The target is the ribosome association toxin RatA from Alphaproteobacteria, possibly represented by a single domain. Its site spans helices, strands and loops, mixing aromatic and aliphatic side chains with several charged ones.

Target sequence: MPKSHQKKNLAYNAVDLFDIVIDIEKYSDFIPWCSKSKIISKKRNKIIADLVISYKFINETFRSYVDYDKKKLSIYINYTEGPLKSLITSWKFNKITNKKTEVIFDIEIKFKFWVFNNLLKKFFSQIEKKMINAFEKRAKEILSKNS

Starting design, a 94-residue helical minibinder: NSFFSSLSSRRRRRILPALLKSARSAFAMLPAFFADDDDEEEEEEMAEEIKKALIKEMRKMKKKIGDEEEREIFEEAIRELRAFFRRLMRAERQ

This is the structural model for those sequences.
Amino acid sequence: MPKSHQKKNLAYNAVDLFDIVIDIEKYSDFIPWCSKSKIISKKRNKIIADLVISYKFINETFRSYVDYDKKKLSIYINYTEGPLKSLITSWKFNKITNKKTEVIFDIEIKFKFWVFNNLLKKFFSQIEKKMINAFEKRAKEILSKNS
Amino acid sequence: NSFFSSLSSRRRRRILPALLKSARSAFAMLPAFFADDDDEEEEEEMAEEIKKALIKEMRKMKKKIGDEEEREIFEEAIRELRAFFRRLMRAERQ
Repeated sequence: MPKSHQKKNLAYNAVDLFDIVIDIEKYSDFIPWCSKSKIISKKRNKIIADLVISYKFINETFRSYVDYDKKKLSIYINYTEGPLKSLITSWKFNKITNKKTEVIFDIEIKFKFWVFNNLLKKFFSQIEKKMINAFEKRAKEILSKNS
Repeated sequence: NSFFSSLSSRRRRRILPALLKSARSAFAMLPAFFADDDDEEEEEEMAEEIKKALIKEMRKMKKKIGDEEEREIFEEAIRELRAFFRRLMRAERQ
């Protein structure tokens, strides 16, 4: 089963980074491959959201089931519908200082057909890097507005 | 052992559409592999790499299939995937 785990230190506050990642409604504003993001349900620490992932004429809707913990600064996302057998991502934000955070991102993806799992195994580190970079760029845009 | 040995004959006939749908979803994830918004050249290079890797893996699977009907399903899937990719590569970004 393809899994990937990545840690990166970002020069931002842990709660602020958590808030950017949990603000799923804004994903289509800054994630180029996300053409639409819509909250379906939001109750307590659970969010159901639809993300449309687009590339040229391809549009695929992924329904995400989010379970987060504001005290632990952790986010767990399960994508149970669509062509994938499973897609699970998780985020953890560990405070280093008030302006520095260790970001831990995990992704586990399984296609119904194992041939695609082998394919994705070769690219998982790139996927994680691109995901983290998109959110780091967003953090720079909205948290560094001191000018 | 056949990749499809646990499947009913009816389910074997449904494999091609399911494979193509999975391929569409895999290629929809291509933008997630790219760092820069306007780097079409890098995007096209990665798409080509993913296509080549997918076709290579499917051919490896086909070589391991003993049953001729199952091999024919994989050959058709490979042809459909190549046609799909040609359409995708010719399409313009939106």

Every structure and binding outcome here comes from computation, not experiment. Each variant carries binder mutations and is compared with the reference, the best design so far.

The first variant combines S25E, A28R and R87H. Binder Ser25 rests on target Pro83, Ala28 lies near target Ile58 and Glu60, and Arg87 grazes target Phe57. It ranks far lower and cannot be placed reliably on the target. Long, charged side chains may crowd helix 2, but no mutation can be singled out.

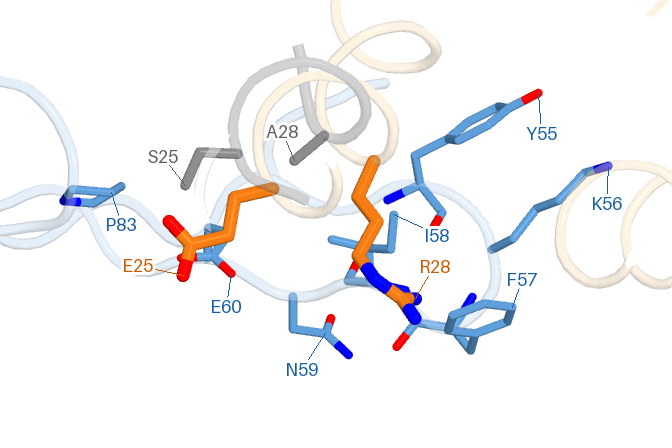
S25E and A28R are laid onto the earlier pose near target Ile58, Glu60 and Pro83, with old side chains gray, new ones orange and target residues blue. Throughout, dashed lines are the polar contacts of just the one model drawn; some don't hold up in repeat predictions, and the text doesn't count them.

A32F, M89W and Q94D come next. Binder Ala32 touches target Trp33, Met89 has a backbone hydrogen bond with target Lys56, and Gln94 skims the same loop. The variant comes out behind in the prediction. Phe32 reaches target Met131, but binder positions 88, 89 and 91 lose their hydrogen bonds to Lys56, which probably loosens the end of helix 4.

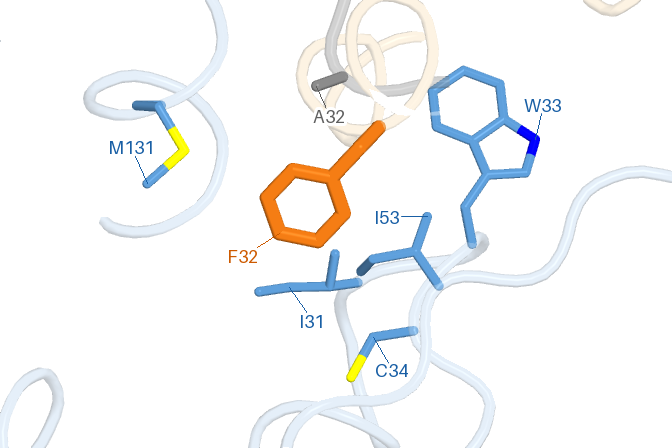
A32F is shown with target Trp33 and Met131.

F33I, L88I and E92S alter binder Phe33, against target Ile127; Leu88, against target Tyr55 through Ile58; and Glu92, near target Lys56. The set is predicted to be tolerated, with no real gain, and is not kept. Ile33 adds target Phe123, Gln126 and a backbone hydrogen bond to Lys130, while Ile88 retains leucine's partners, suggesting an even exchange of hydrophobic packing.

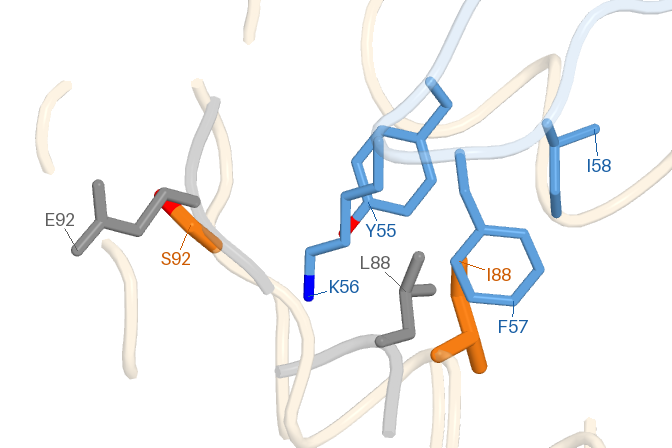
L88I and E92S appear beside target Tyr55 through Ile58.

A26I, F33I and F34L all lie in helix 2, where Ala26 meets target Phe111, Phe33 meets Ile127 and Phe34 hardly reaches Lys130. This variant ranks higher and becomes the reference. Ile26 extends to target Leu119 and Leu120, Ile33 contacts Trp33, Ile127 and Lys130, and Leu34 settles onto Phe123, Gln126 and Ile127. Fuller coverage of this largely nonpolar surface is the likely benefit, though the credit cannot be divided.

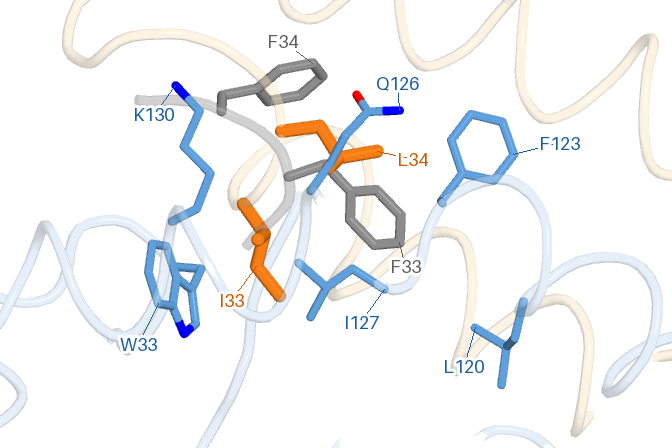
F33I and F34L are shown with target Trp33, Phe123, Gln126, Ile127 and Lys130.

L54I changes a helix 3 leucine that touches target Phe116 and Leu119. It is expected to enhance affinity and is carried forward. Ile54 keeps only Leu119, but binder Ser25 gains a hydrogen bond to target Glu60, and Ser22 moves from target Phe111 to Pro83 and Phe113. Branching closer to the backbone may let neighboring helix 2 seat better.

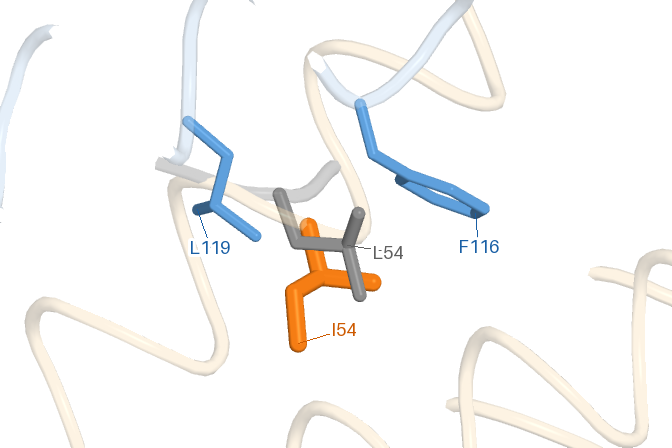
L54I appears with target Phe116 and Leu119.

I26W enlarges a binder residue now lying against target Pro83, Phe111 and Phe116. The mutation is expected to hurt. Tryptophan reaches target Leu119, Leu120 and Phe123 but leaves Pro83, while binder Leu19 loses Phe116 and Ser25 loses its bond to Glu60. The ring seems to buy its contacts by displacing the rest of the helix.

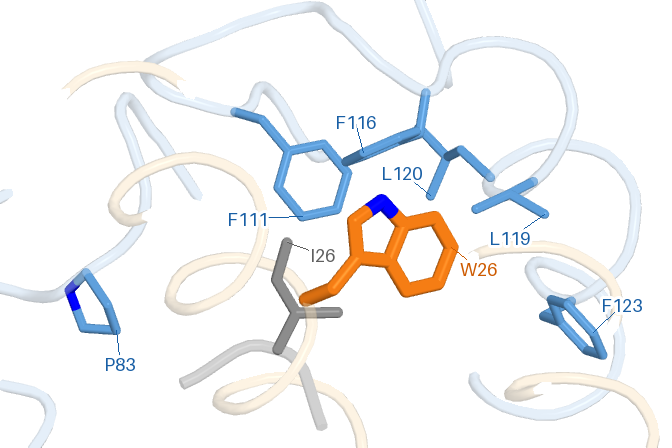
I26W is shown among target Pro83, Phe111, Phe116 and Phe123.

F4T, A18L and A91E replace binder Phe4, which grazes target Trp114; Ala18, which touches Phe113; and Ala91, which contacts Phe57 and has a backbone hydrogen bond with Lys56. Together they are predicted to be severely damaging. Leu18 still meets Phe113, but binder Ser22 no longer does, and Glu91 loses the hydrogen bond. Crowding at target Phe113 and a loosened binder tail could both contribute.

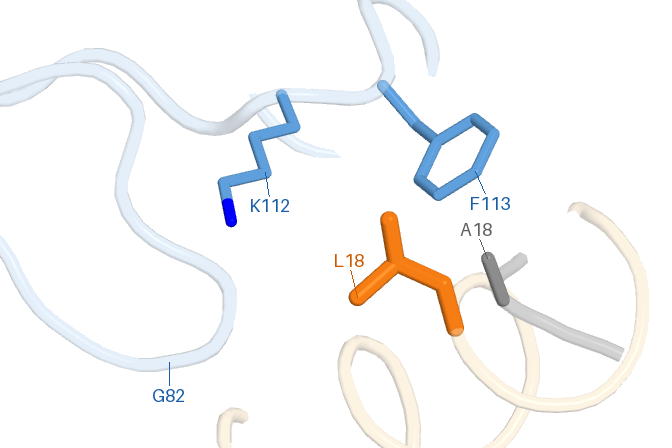
A18L appears beside target Gly82, Lys112 and Phe113.

M29W, A32W and R93Y introduce aromatic rings. Binder Met29 lies against target Phe62 and Phe111, while Ala32 and Arg93 only brush the region around target Tyr55 and Lys56. The variant comes out far behind in the prediction. Trp29 exchanges Phe111 for Ile53, and Trp32 and Tyr93 meet Tyr55 as binder Pro31 loses it. Rigid rings may fit here less well than flexible methionine and small alanine.

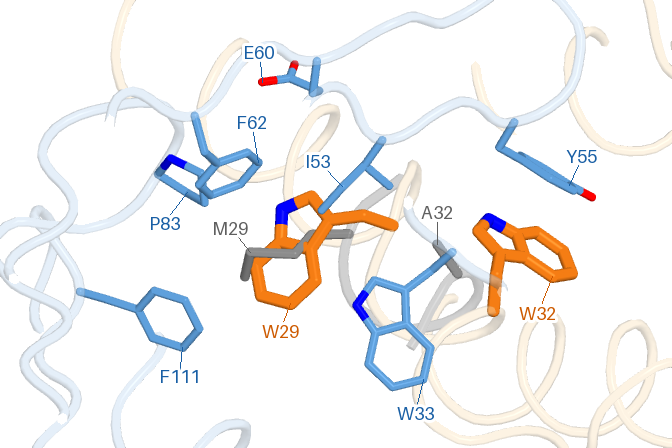
M29W and A32W are shown with target Ile53, Tyr55, Phe62 and Phe111.

L19Y, A53K and L88E affect binder Leu19, on target Phe113 and Phe116; Ala53, on Leu119; and Leu88, on Tyr55 through Ile58. They are expected to reduce affinity sharply. Tyr19 keeps its aromatic partners, but Lys53 approaches the like-charged target Lys122, and Glu88 holds only Lys56. Repulsion and lost hydrophobic packing are plausible causes.

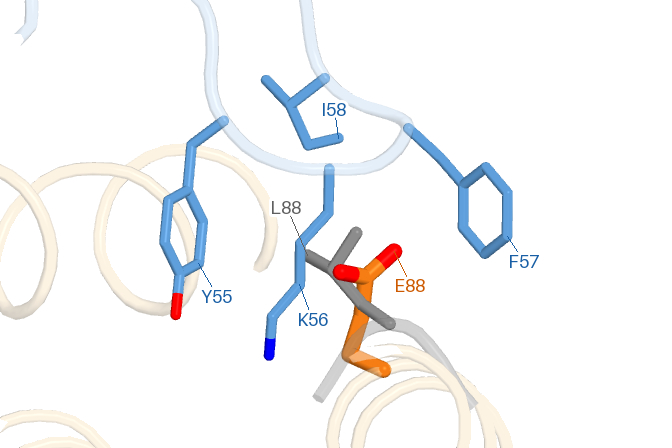
L88E appears with target Tyr55, Lys56, Phe57 and Ile58.

L88I alone reshapes that helix 4 contact with target Tyr55 through Ile58. It ranks level with the reference, so leucine stays. Isoleucine covers the same stretch, suggesting that either branched hydrocarbon suits it.

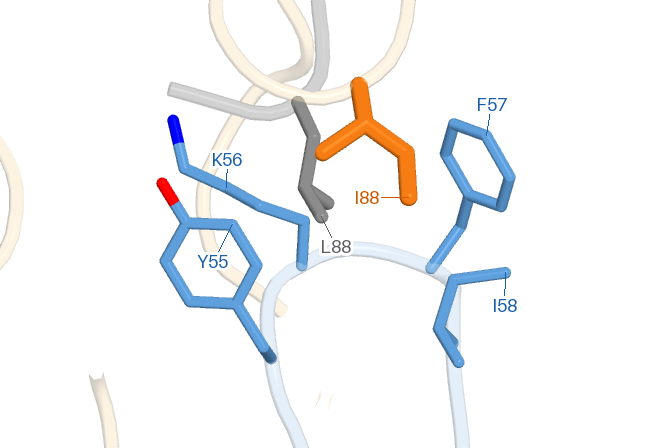
L88I is shown against target Tyr55 through Ile58.

I54M revisits the binder isoleucine resting on target Leu119. It ranks lower. Methionine regains target Phe116, but binder Ile26 loses Pro83 and Glu49 loses its salt bridge to Lys122. Leucine and methionine both touch Phe116 and both trail isoleucine, so this position may matter more for seating the helices than for its own reach.

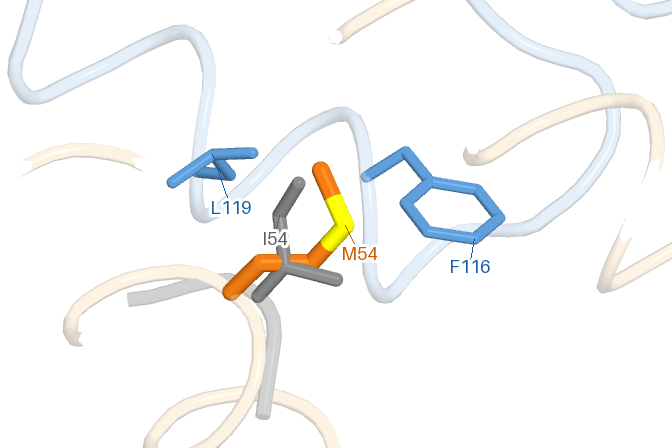
I54M appears with target Phe116 and Leu119.

Q94E adds a negative charge to the binder's last residue, which now touches target Lys56 and Phe57. The prediction is essentially unchanged, and the reference stands. Glutamate keeps those contacts without forming a salt bridge, perhaps because the chain end is exposed and mobile.

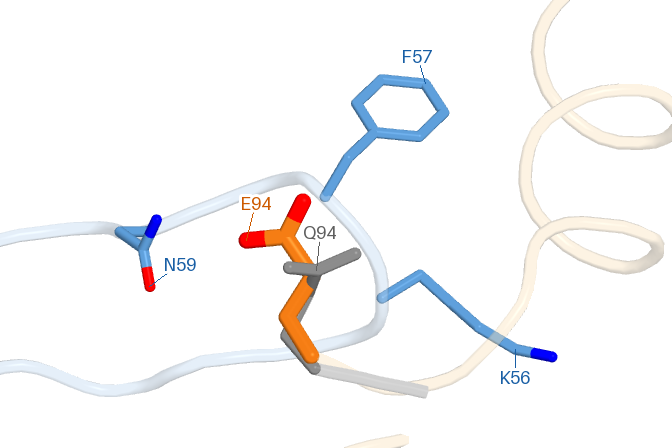
Q94E is shown near target Lys56, Phe57 and Asn59.

S2N, L81F and M89I change binder Ser2 and Leu81, neither in lasting contact with the target, and Met89, with its backbone hydrogen bond to target Lys56. The combination is predicted to be damaging. None of the new residues engages the target, and binder positions 89 and 91 both lose their Lys56 bonds. As in the variant containing M89W, the local backbone may have shifted.

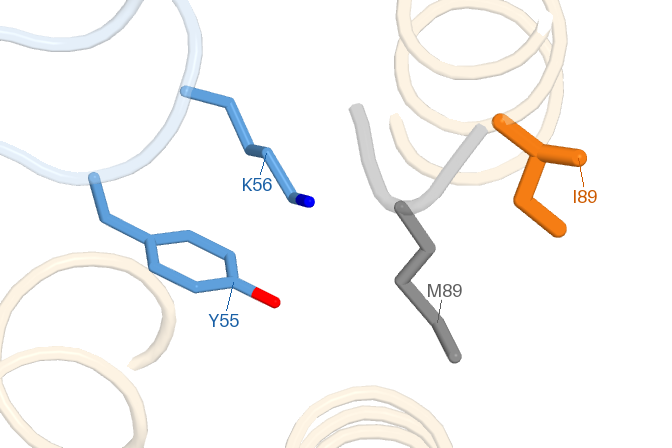
M89I appears beside target Tyr55 and Lys56.

F3L, F4Y and L19K alter two helix 1 residues with little or no target contact, plus binder Leu19 on target Phe113 and Phe116. This variant is expected to reduce affinity. Lys19 leaves both rings and sits near target Lys112, while binder Ala18 and Ser22 lose Phe113. A positive charge at a hydrophobic contact is the likeliest explanation.

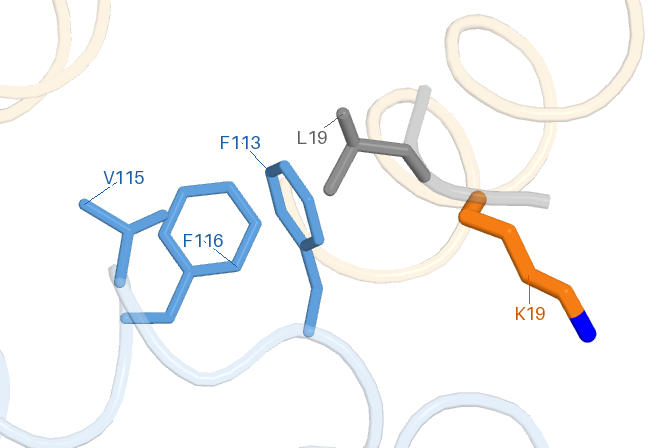
L19K is shown with target Phe113, Val115 and Phe116.

A28Q, K60R and E92Q replace binder Ala28, on target Ile58, and Lys60 and Glu92, which graze target Asn118 and Lys56 respectively. The variant ranks lower. Gln28 gains a hydrogen bond to the backbone of target Phe57, but binder Ser25 loses its bond to Glu60, Pro31 leaves Tyr55 and Phe84 leaves Phe57. The new bond apparently does not repay the disturbance.

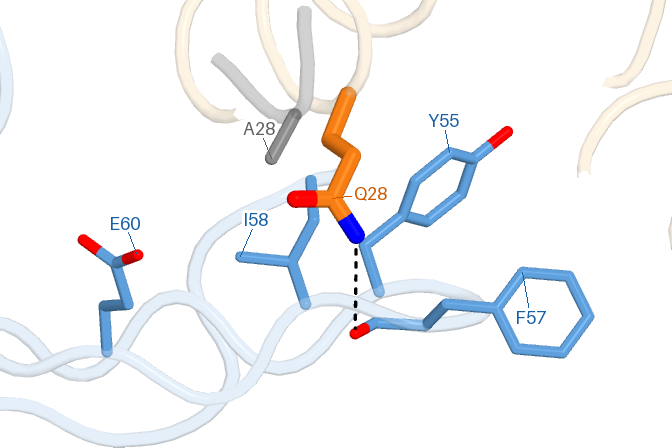
A28Q appears among target Tyr55, Phe57, Ile58 and Glu60.

A23L enlarges a helix 2 alanine facing target Phe116. It comes out behind in the prediction. Leucine still touches Phe116, but the binder shifts, bringing helix 1 onto the target while helix 2 loses target Pro83 contacts and the Glu60 hydrogen bond. There is probably room here only for a small side chain.

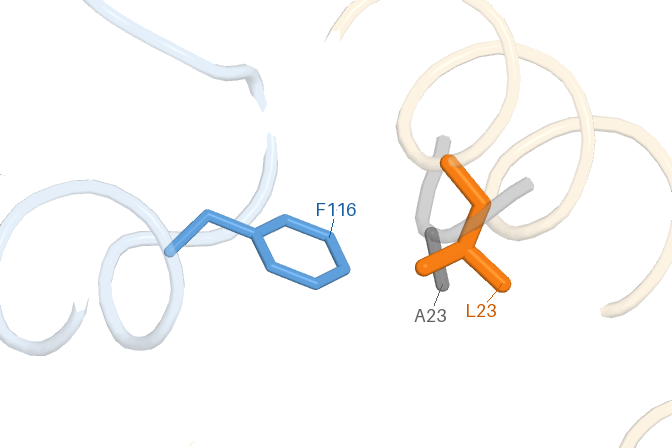
A23L is shown facing target Phe116.

F3L, P31A and K64M change binder Pro31, on target Tyr55, along with Phe3 and Lys64, which have no stable target partner. The set is predicted to be advantageous and becomes the reference. Ala31 keeps Tyr55, now joined by binder Phe27, while Ala53 gains target Phe123 and Glu57 gains Val115. Leu3 and Met64 stay off the interface. Removing proline may relax helix 2, but the contacts do not identify the cause.

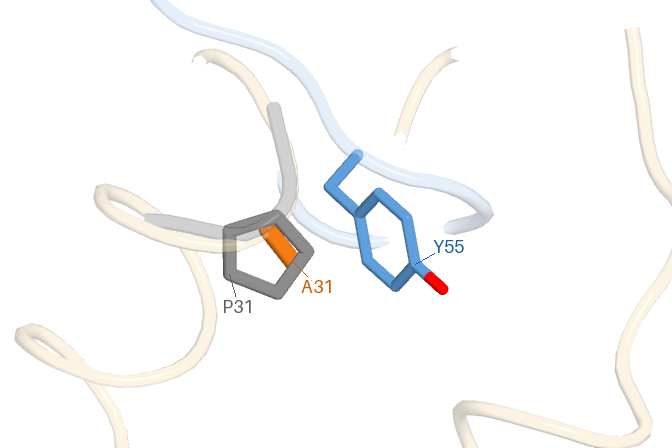
P31A appears beside target Tyr55.

I15M, M46I and L88I swap hydrophobic residues. Binder Ile15 skims target Phe113, Met46 skims Phe123 and Gln126, and Leu88 covers Tyr55 through Ile58. The variant ranks about the same and is not adopted. Met15 meets Phe113 more fully, Ile46 loses contact and Ile88 gives up Lys56, small changes that may cancel.

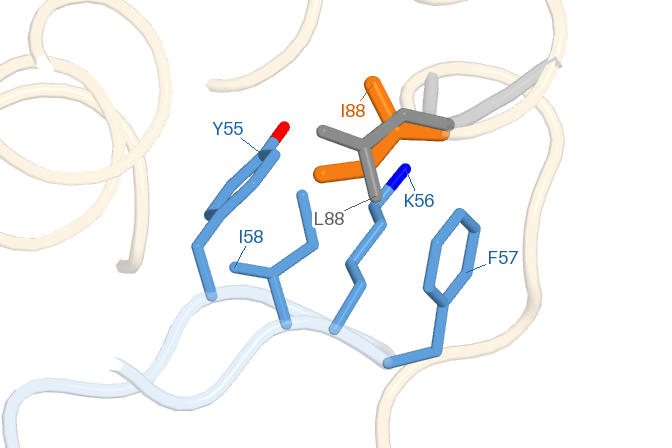
L88I is shown with target Tyr55, Lys56, Phe57 and Ile58.

The best design carries F3L, A26I, P31A, F33I, F34L, L54I and K64M. It ranks far higher than the start, and its interface is predicted with confidence.

Final sequence: NSLFSSLSSRRRRRILPALLKSARSIFAMLAAILADDDDEEEEEEMAEEIKKAIIKEMRKMKKMIGDEEEREIFEEAIRELRAFFRRLMRAERQ

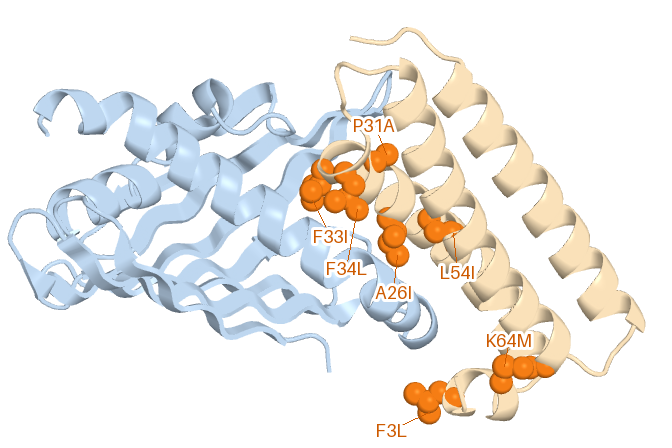
The whole final complex shows the target in pale blue and the binder in pale orange, with side chains that differ from the start as orange spheres.

The predictions favor an interface centered on binder helix 2, with medium-sized hydrophobic side chains: Leu19 on target Phe113 and Phe116, Ile26 and Met29 around target Phe111, and Ile33 and Leu34 around target Ile127. Between them, they favor small binder residues, with alanine at 18, 23, 28 and 31, and Ser25 hydrogen bonded to target Glu60. Several of these preferences rest on grouped mutations, while single mutations support Ala23, Ile26 and Ile54.

On helix 3, the favored arrangement puts Ile54 on target Leu119 and pairs Glu49 with target Lys122. Near the binder's C terminus, leucine or isoleucine at 88 covers target Tyr55 through Ile58, while Met89 and Ala91 maintain backbone hydrogen bonds with target Lys56. The predictions disfavor variants with charge at binder positions 19 or 88, lysine near the target's own lysines, or bulk that adds local contacts while unseating helix 2.